User: Which surface of this bacterial toxin does the nanobody cover?
Target: MPPPKIYNWNADKNQLLLKERGISFERIVFEISLGNELDVVLHPNQEKYPGQMISMVEVDGYICAVPFVETDSEIFLKTIIPSRKATKTYRSKS
Starting nanobody: QVQLQESGGGLVQAGGSLRLSCAASRSIDDFRYFNWYRQPPGMQRELVATISRSGTASYADSVKGRFTISRDRARNTVYLQMNSLKPEDTGVYYCNAREIDAPRVTLLSYWGQGTQVTVSS

Predicted starting complex, target first:
Amino acid sequence: MPPPKIYNWNADKNQLLLKERGISFERIVFEISLGNELDVVLHPNQEKYPGQMISMVEVDGYICAVPFVETDSEIFLKTIIPSRKATKTYRSKS
Amino acid sequence: QVQLQESGGGLVQAGGSLRLSCAASRSIDDFRYFNWYRQPPGMQRELVATISRSGTASYADSVKGRFTISRDRARNTVYLQMNSLKPEDTGVYYCNAREIDAPRVTLLSYWGQGTQVTVSS
């Protein structure tokens, strides 16, 4: 059984996101644990961004795109991008 | 506790097609997403295709337009249809499933044993 991986992030980035966009990585992880990760897609440019994927997480009726990478022990969240385009795309699925 | 079993690999001429299957021992609806990875000879494993819980497929640029990931819920199986195969598609293909351990808020990862794909010129 493979070891589980924990979510992690850059603390300074987290504080900036909370201040400027009103959302934190802790909120993202909470929504994922409740089943509000609606999609996961890979980054199409795997040459430049090997292993990078993007989680589509519903928060308060809108969709946040959350790029992440996997390390040996972690799922590292890079940023949180609220997206009107993604919200339009995923409304019929949620 | 989850078993993933790949099948459908083999030897095929360039330009040919193969369909890989990944049979899961539990309902595929229990998982957040499935991946196909491949490991070319002497290289590291690379991510090529993903299908999400909602059924959204996504692809690395190197296979886009040639490969199609899909699923059959009734058979608990995820597929990779590979068309217009090239010698550089040669490698071991692995099915990978991801599940959230909600109480611990961690990601669990399950792998199949792999199936060999060899594309001759």

Expert: CDR2 and the nearby framework lie along the target's Asp39 to Leu42 strand, Met53 and the loop carrying Pro44. CDR3 reaches its N-terminal strand and the helix bearing Val29, Ile32 and Ser33. Numbering is sequential along each chain, without an antibody scheme. All structures and the effects of all replacements are computed, not measured.

User: The first trial is N35R. What does that do?

Expert: The binder's Asn35, in CDR1, only grazes target Met53. The variant comes out far behind in the prediction, with no reliable pose. A long, charged arginine probably cannot fit there.

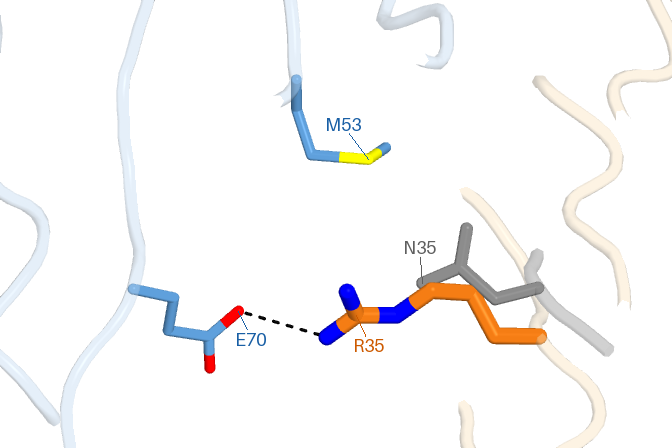
N35R beside target Met53 and Glu70, with the old side chain gray, the new one orange and target residues blue. The close-ups each come from a single predicted structure, whose polar contacts are dashed; the text follows the consensus of the predictions, so the two can differ.

User: And S58N, in CDR2?

Expert: Ser58 rests against target Val41 and hydrogen-bonds to the backbone of Leu42. Asparagine ranks far lower, and the complex becomes uncertain. Its larger amide may not fit so close to the strand.

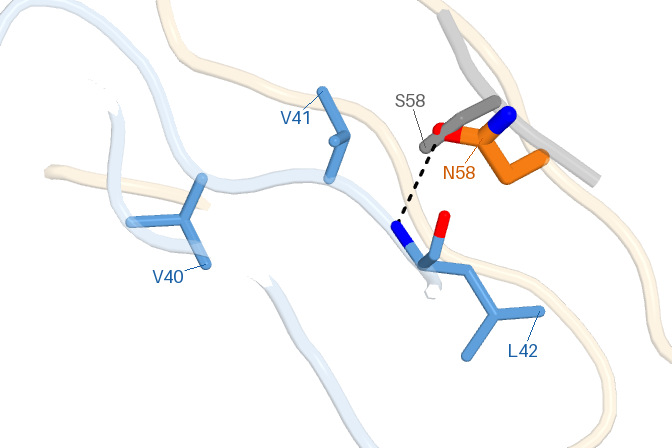
S58N with target Val40, Val41 and Leu42.

User: What about T56W?

Expert: Thr56, also in CDR2, touches and hydrogen-bonds to target Asp39. Tryptophan makes a much poorer predicted binder, with no trustworthy placement. Losing the hydroxyl and adding bulk could both matter.

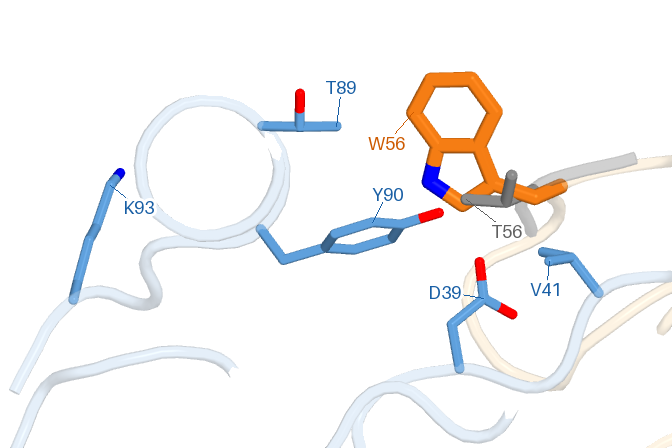
T56W with target Asp39, Val41 and Tyr90.

User: Suppose R32H, T50W and Y59V come together?

Expert: In CDR1, Arg32 skims target Ile32, Gly35 and Glu37. In CDR2, Thr50 lies against target Met53, while Tyr59 brushes Leu42 and Pro44. The combination badly underperforms in silico and has no dependable pose. Tryptophan might crowd Met53, but no single replacement can be blamed.

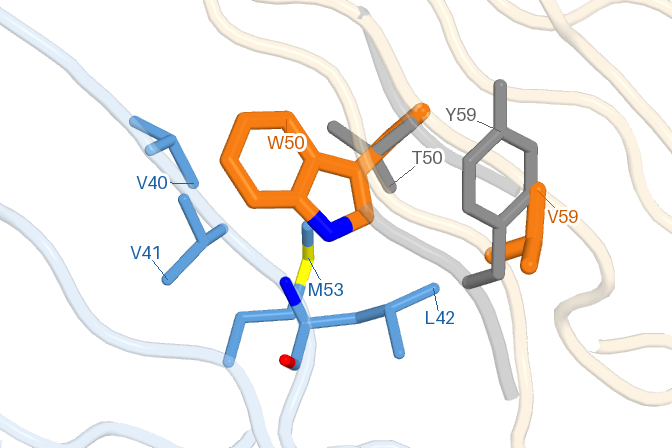
T50W and Y59V, laid onto the baseline's pose, with target Val40, Val41, Leu42 and Met53.

User: How does T56I fare?

Expert: It replaces the same threonine that bonds to target Asp39. By the model, it is far less likely to bind, and its position is unresolved. Isoleucine keeps threonine's branching but, like tryptophan, lacks the hydroxyl, suggesting that this hydrogen bond matters.

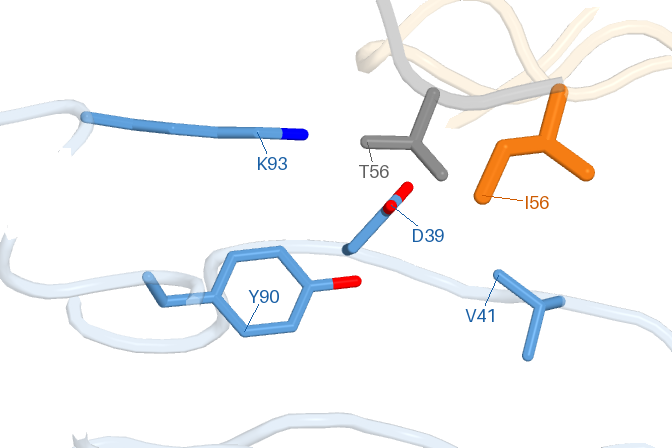
T56I with target Asp39, Val41 and Tyr90.

User: And S58T?

Expert: Here the serine contacting target Val41 and the Leu42 backbone gains a methyl group. The design ranks lower, again without a reliable pose. Since both threonine and asparagine can hydrogen-bond, space is the likely constraint.

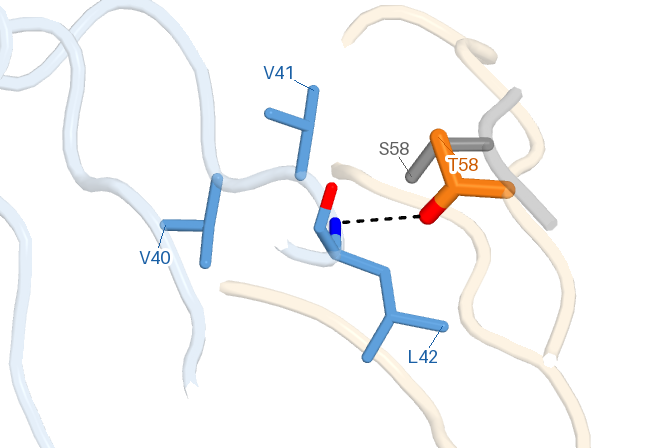
S58T with target Val40, Val41 and Leu42.

User: What happens with I100M, in CDR3?

Expert: The binder's Ile100 touches Ile32 on the target's helix. Methionine comes out far ahead in the prediction and becomes the baseline. It contacts target Tyr7, Ile32 and Ser33, probably because a longer, flexible chain can span helix and strand. The binder's Tyr110 and Trp111 also gain contacts with target Met1 and Pro2, respectively.

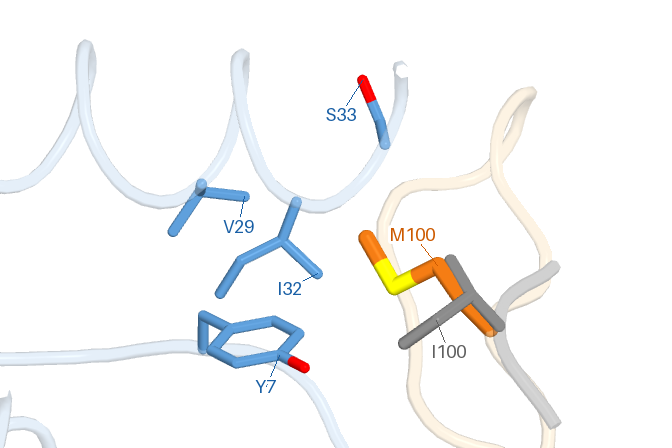
I100M with target Tyr7, Val29, Ile32 and Ser33.

User: What does Y33I do?

Expert: Tyr33, in CDR1, covers target Val40 and Met53. Isoleucine ranks far below the baseline and yields no convincing complex. Hydrophobic character alone seems insufficient for this patch.

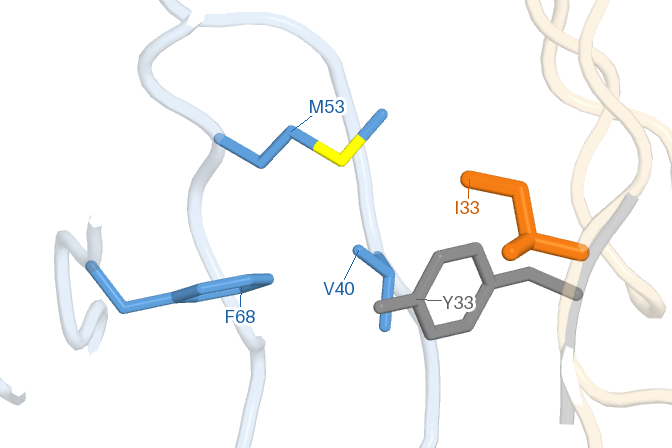
Y33I with target Val40, Met53 and Phe68.

User: And Y33H?

Expert: This puts a different ring in place of the tyrosine on target Val40 and Met53. It is a much poorer predicted binder, with an uncertain pose. Histidine is probably too small and polar to substitute.

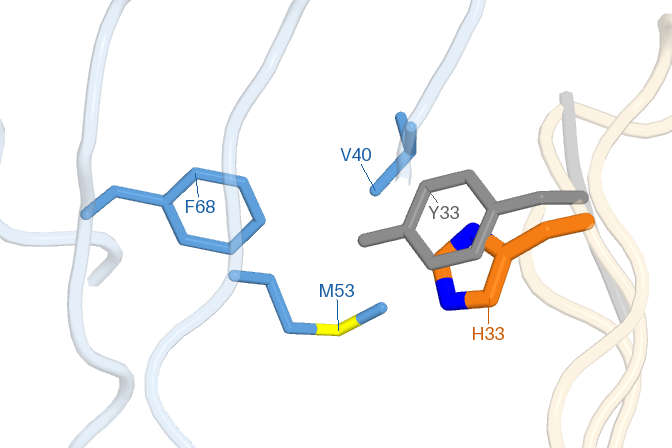
Y33H with target Val40, Met53 and Phe68.

User: What about A102S, in CDR3?

Expert: Ala102 sits against target Ser33. Serine outperforms it in silico and joins the baseline. It keeps that contact and adds a hydrogen bond to the Ser33 backbone, which plausibly explains the gain, although the binder's Trp111 leaves target Pro2.

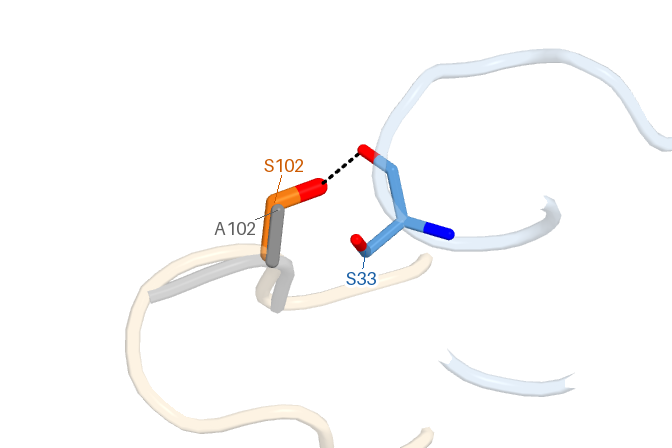
A102S with target Ser33.

User: How about T50V?

Expert: The binder's Thr50 leans on target Met53. With valine, the design comes out behind in the prediction. Val50 contacts target Leu42 instead, and the binder's Ser58 also gains packing there. The two side chains have similar shapes, so the hydroxyl or the Met53 contact may be what is missed.

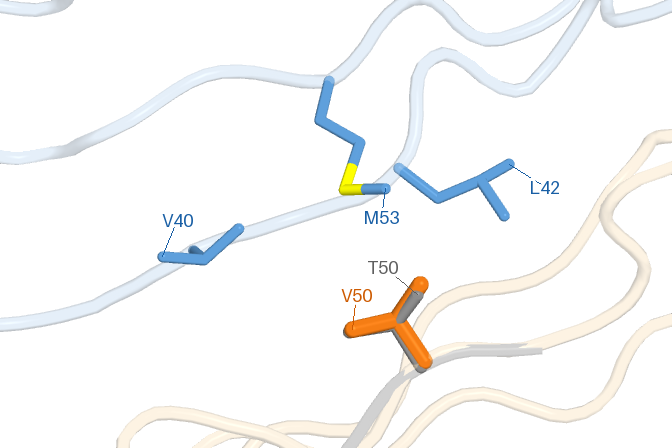
T50V with target Val40, Leu42 and Met53.

User: And T106S, in CDR3?

Expert: Thr106 lies across target Pro4, Lys5 and Ile6. Serine ranks lower. It touches only Ile6, and the binder's Ser102 loses its hydrogen bond to target Ser33. Removing the methyl may leave the loop less well supported.

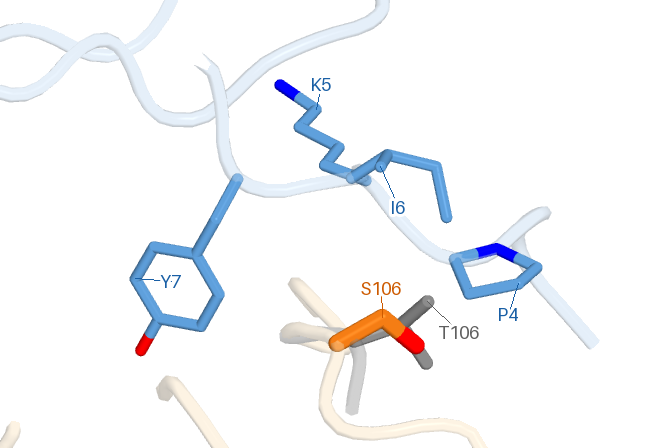
T106S with target Pro4, Lys5, Ile6 and Tyr7.

User: What does Y33V give?

Expert: Again the tyrosine over target Val40 and Met53 is replaced. The model finds binding far less likely and cannot place the nanobody reliably. Together with isoleucine and histidine, valine suggests that this patch needs tyrosine's large ring, and perhaps its hydroxyl.

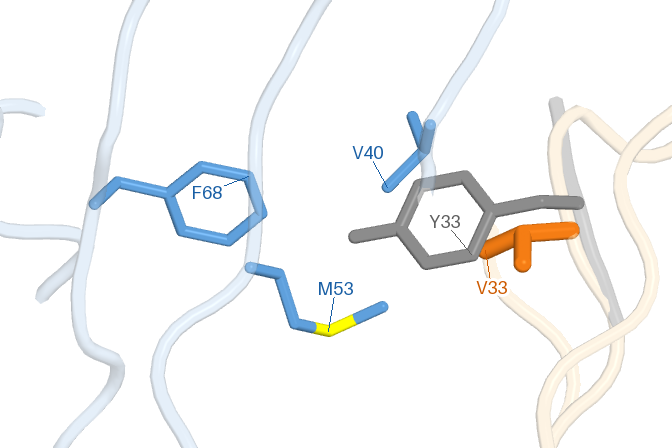
Y33V with target Val40, Met53 and Phe68.

User: What about L107A, in CDR3?

Expert: Leu107 makes a backbone-to-backbone hydrogen bond with target Lys5 and touches Ile75. Alanine gives a better predicted binder and is carried forward. It keeps both interactions and adds target Tyr7. Meanwhile the binder's Tyr110 gains target Pro2, and its Val105 loses packing on Val29. A smaller side chain may let the loop settle more easily against the strand.

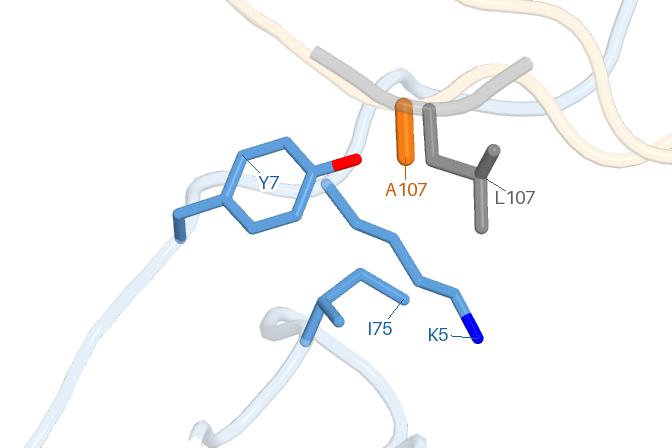
L107A with target Lys5, Tyr7 and Ile75.

User: And T106L?

Expert: Thr106 still spans target Pro4, Lys5 and Ile6. Leucine ranks about level, so the baseline stays. It touches only Pro4, and the binder's Met100 loses its three contacts. However, the binder's Tyr33 gains target Phe68 and a hydrogen bond to Glu70, and its Ser52 gains Val40. These shifts may cancel out.

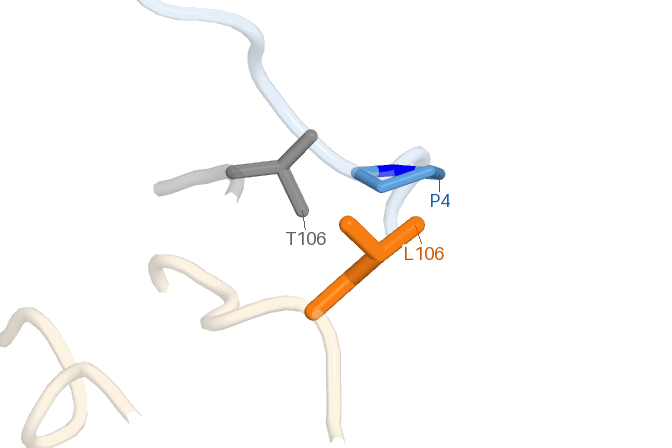
T106L near target Pro4, with the old binder laid onto the new pose.

User: What if S54A, V105L and T106L are combined?

Expert: Ser54, in CDR2, hydrogen-bonds to target Asp39. In CDR3, Val105 only grazes target Tyr7 and Val29, and Thr106 lies on Pro4 to Ile6. This variant comes out ahead in the prediction and becomes the baseline.

Ala54 gives up the hydrogen bond, Leu105 reaches target Val29, and Leu106 touches Pro4 and Ile6. The binder's Ser102 gains packing on target Ser33, and its Tyr110 moves from Pro2 to Met1. Fuller contact with the helix could help, but the trial does not separate the contributions.

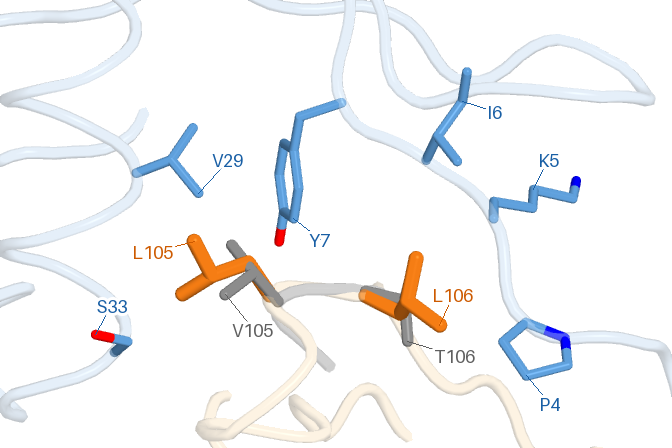
V105L and T106L with target Pro4, Lys5, Ile6, Tyr7, Val29 and Ser33.

User: And L106T, from there?

Expert: The binder's Leu106 rests on target Pro4 and Ile6. Restoring threonine leaves the prediction essentially unchanged, so the baseline keeps leucine. Thr106 contacts target Lys5 and Ile6 instead. Either residue seems adequate, which points to S54A, V105L or both as the source of the previous gain.

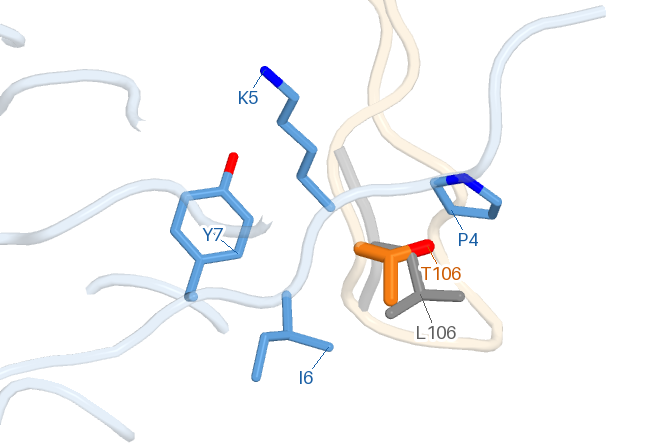
L106T with target Pro4, Lys5, Ile6 and Tyr7.

User: Which design is best overall?

Expert: The one carrying S54A, I100M, A102S, V105L, T106L and L107A. It ranks far above the start, and its interface is predicted with confidence.
Final nanobody: QVQLQESGGGLVQAGGSLRLSCAASRSIDDFRYFNWYRQPPGMQRELVATISRAGTASYADSVKGRFTISRDRARNTVYLQMNSLKPEDTGVYYCNAREMDSPRLLALSYWGQGTQVTVSS

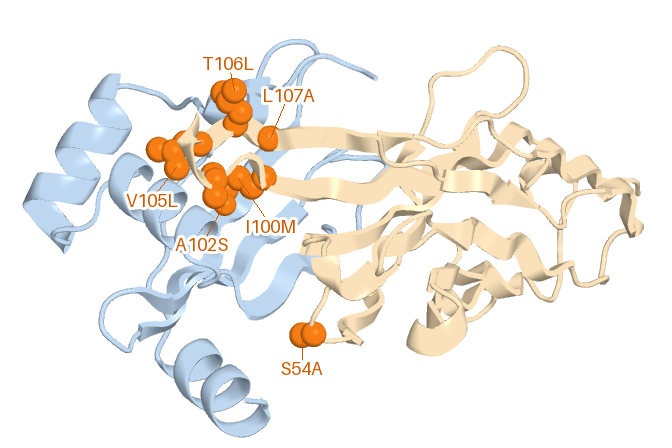
The final complex, with the target pale blue, the binder pale orange and side chains that differ from the start as orange spheres.

User: So what does this target want from a binder?

Expert: Around the target's Asp39 to Leu42 strand and Met53, the predictions favor the binder's original Tyr33, Thr50, Thr56 and Ser58: a large ring over the hydrophobic patch and small hydroxyl side chains along the strand. The hydroxyl at binder position 54 appears dispensable. The modelled salt bridges from binder Arg32 to target Glu37 and from binder Arg98 to target Glu70 were not tested individually, nor were the framework contacts.

In CDR3, the predictions favor flexible Met100 between the target's helix and Tyr7, Ser102 bonding to the helix backbone, and a small Ala107 pairing with the backbone of target Lys5. Leu105 against target Val29 is favored only as part of a combination, and binder position 106 accepts threonine or leucine.

On the binder, they argue against arginine at 35, smaller residues at 33, valine at 50, losing the hydroxyl at 56, extra bulk at 58 and serine at 106.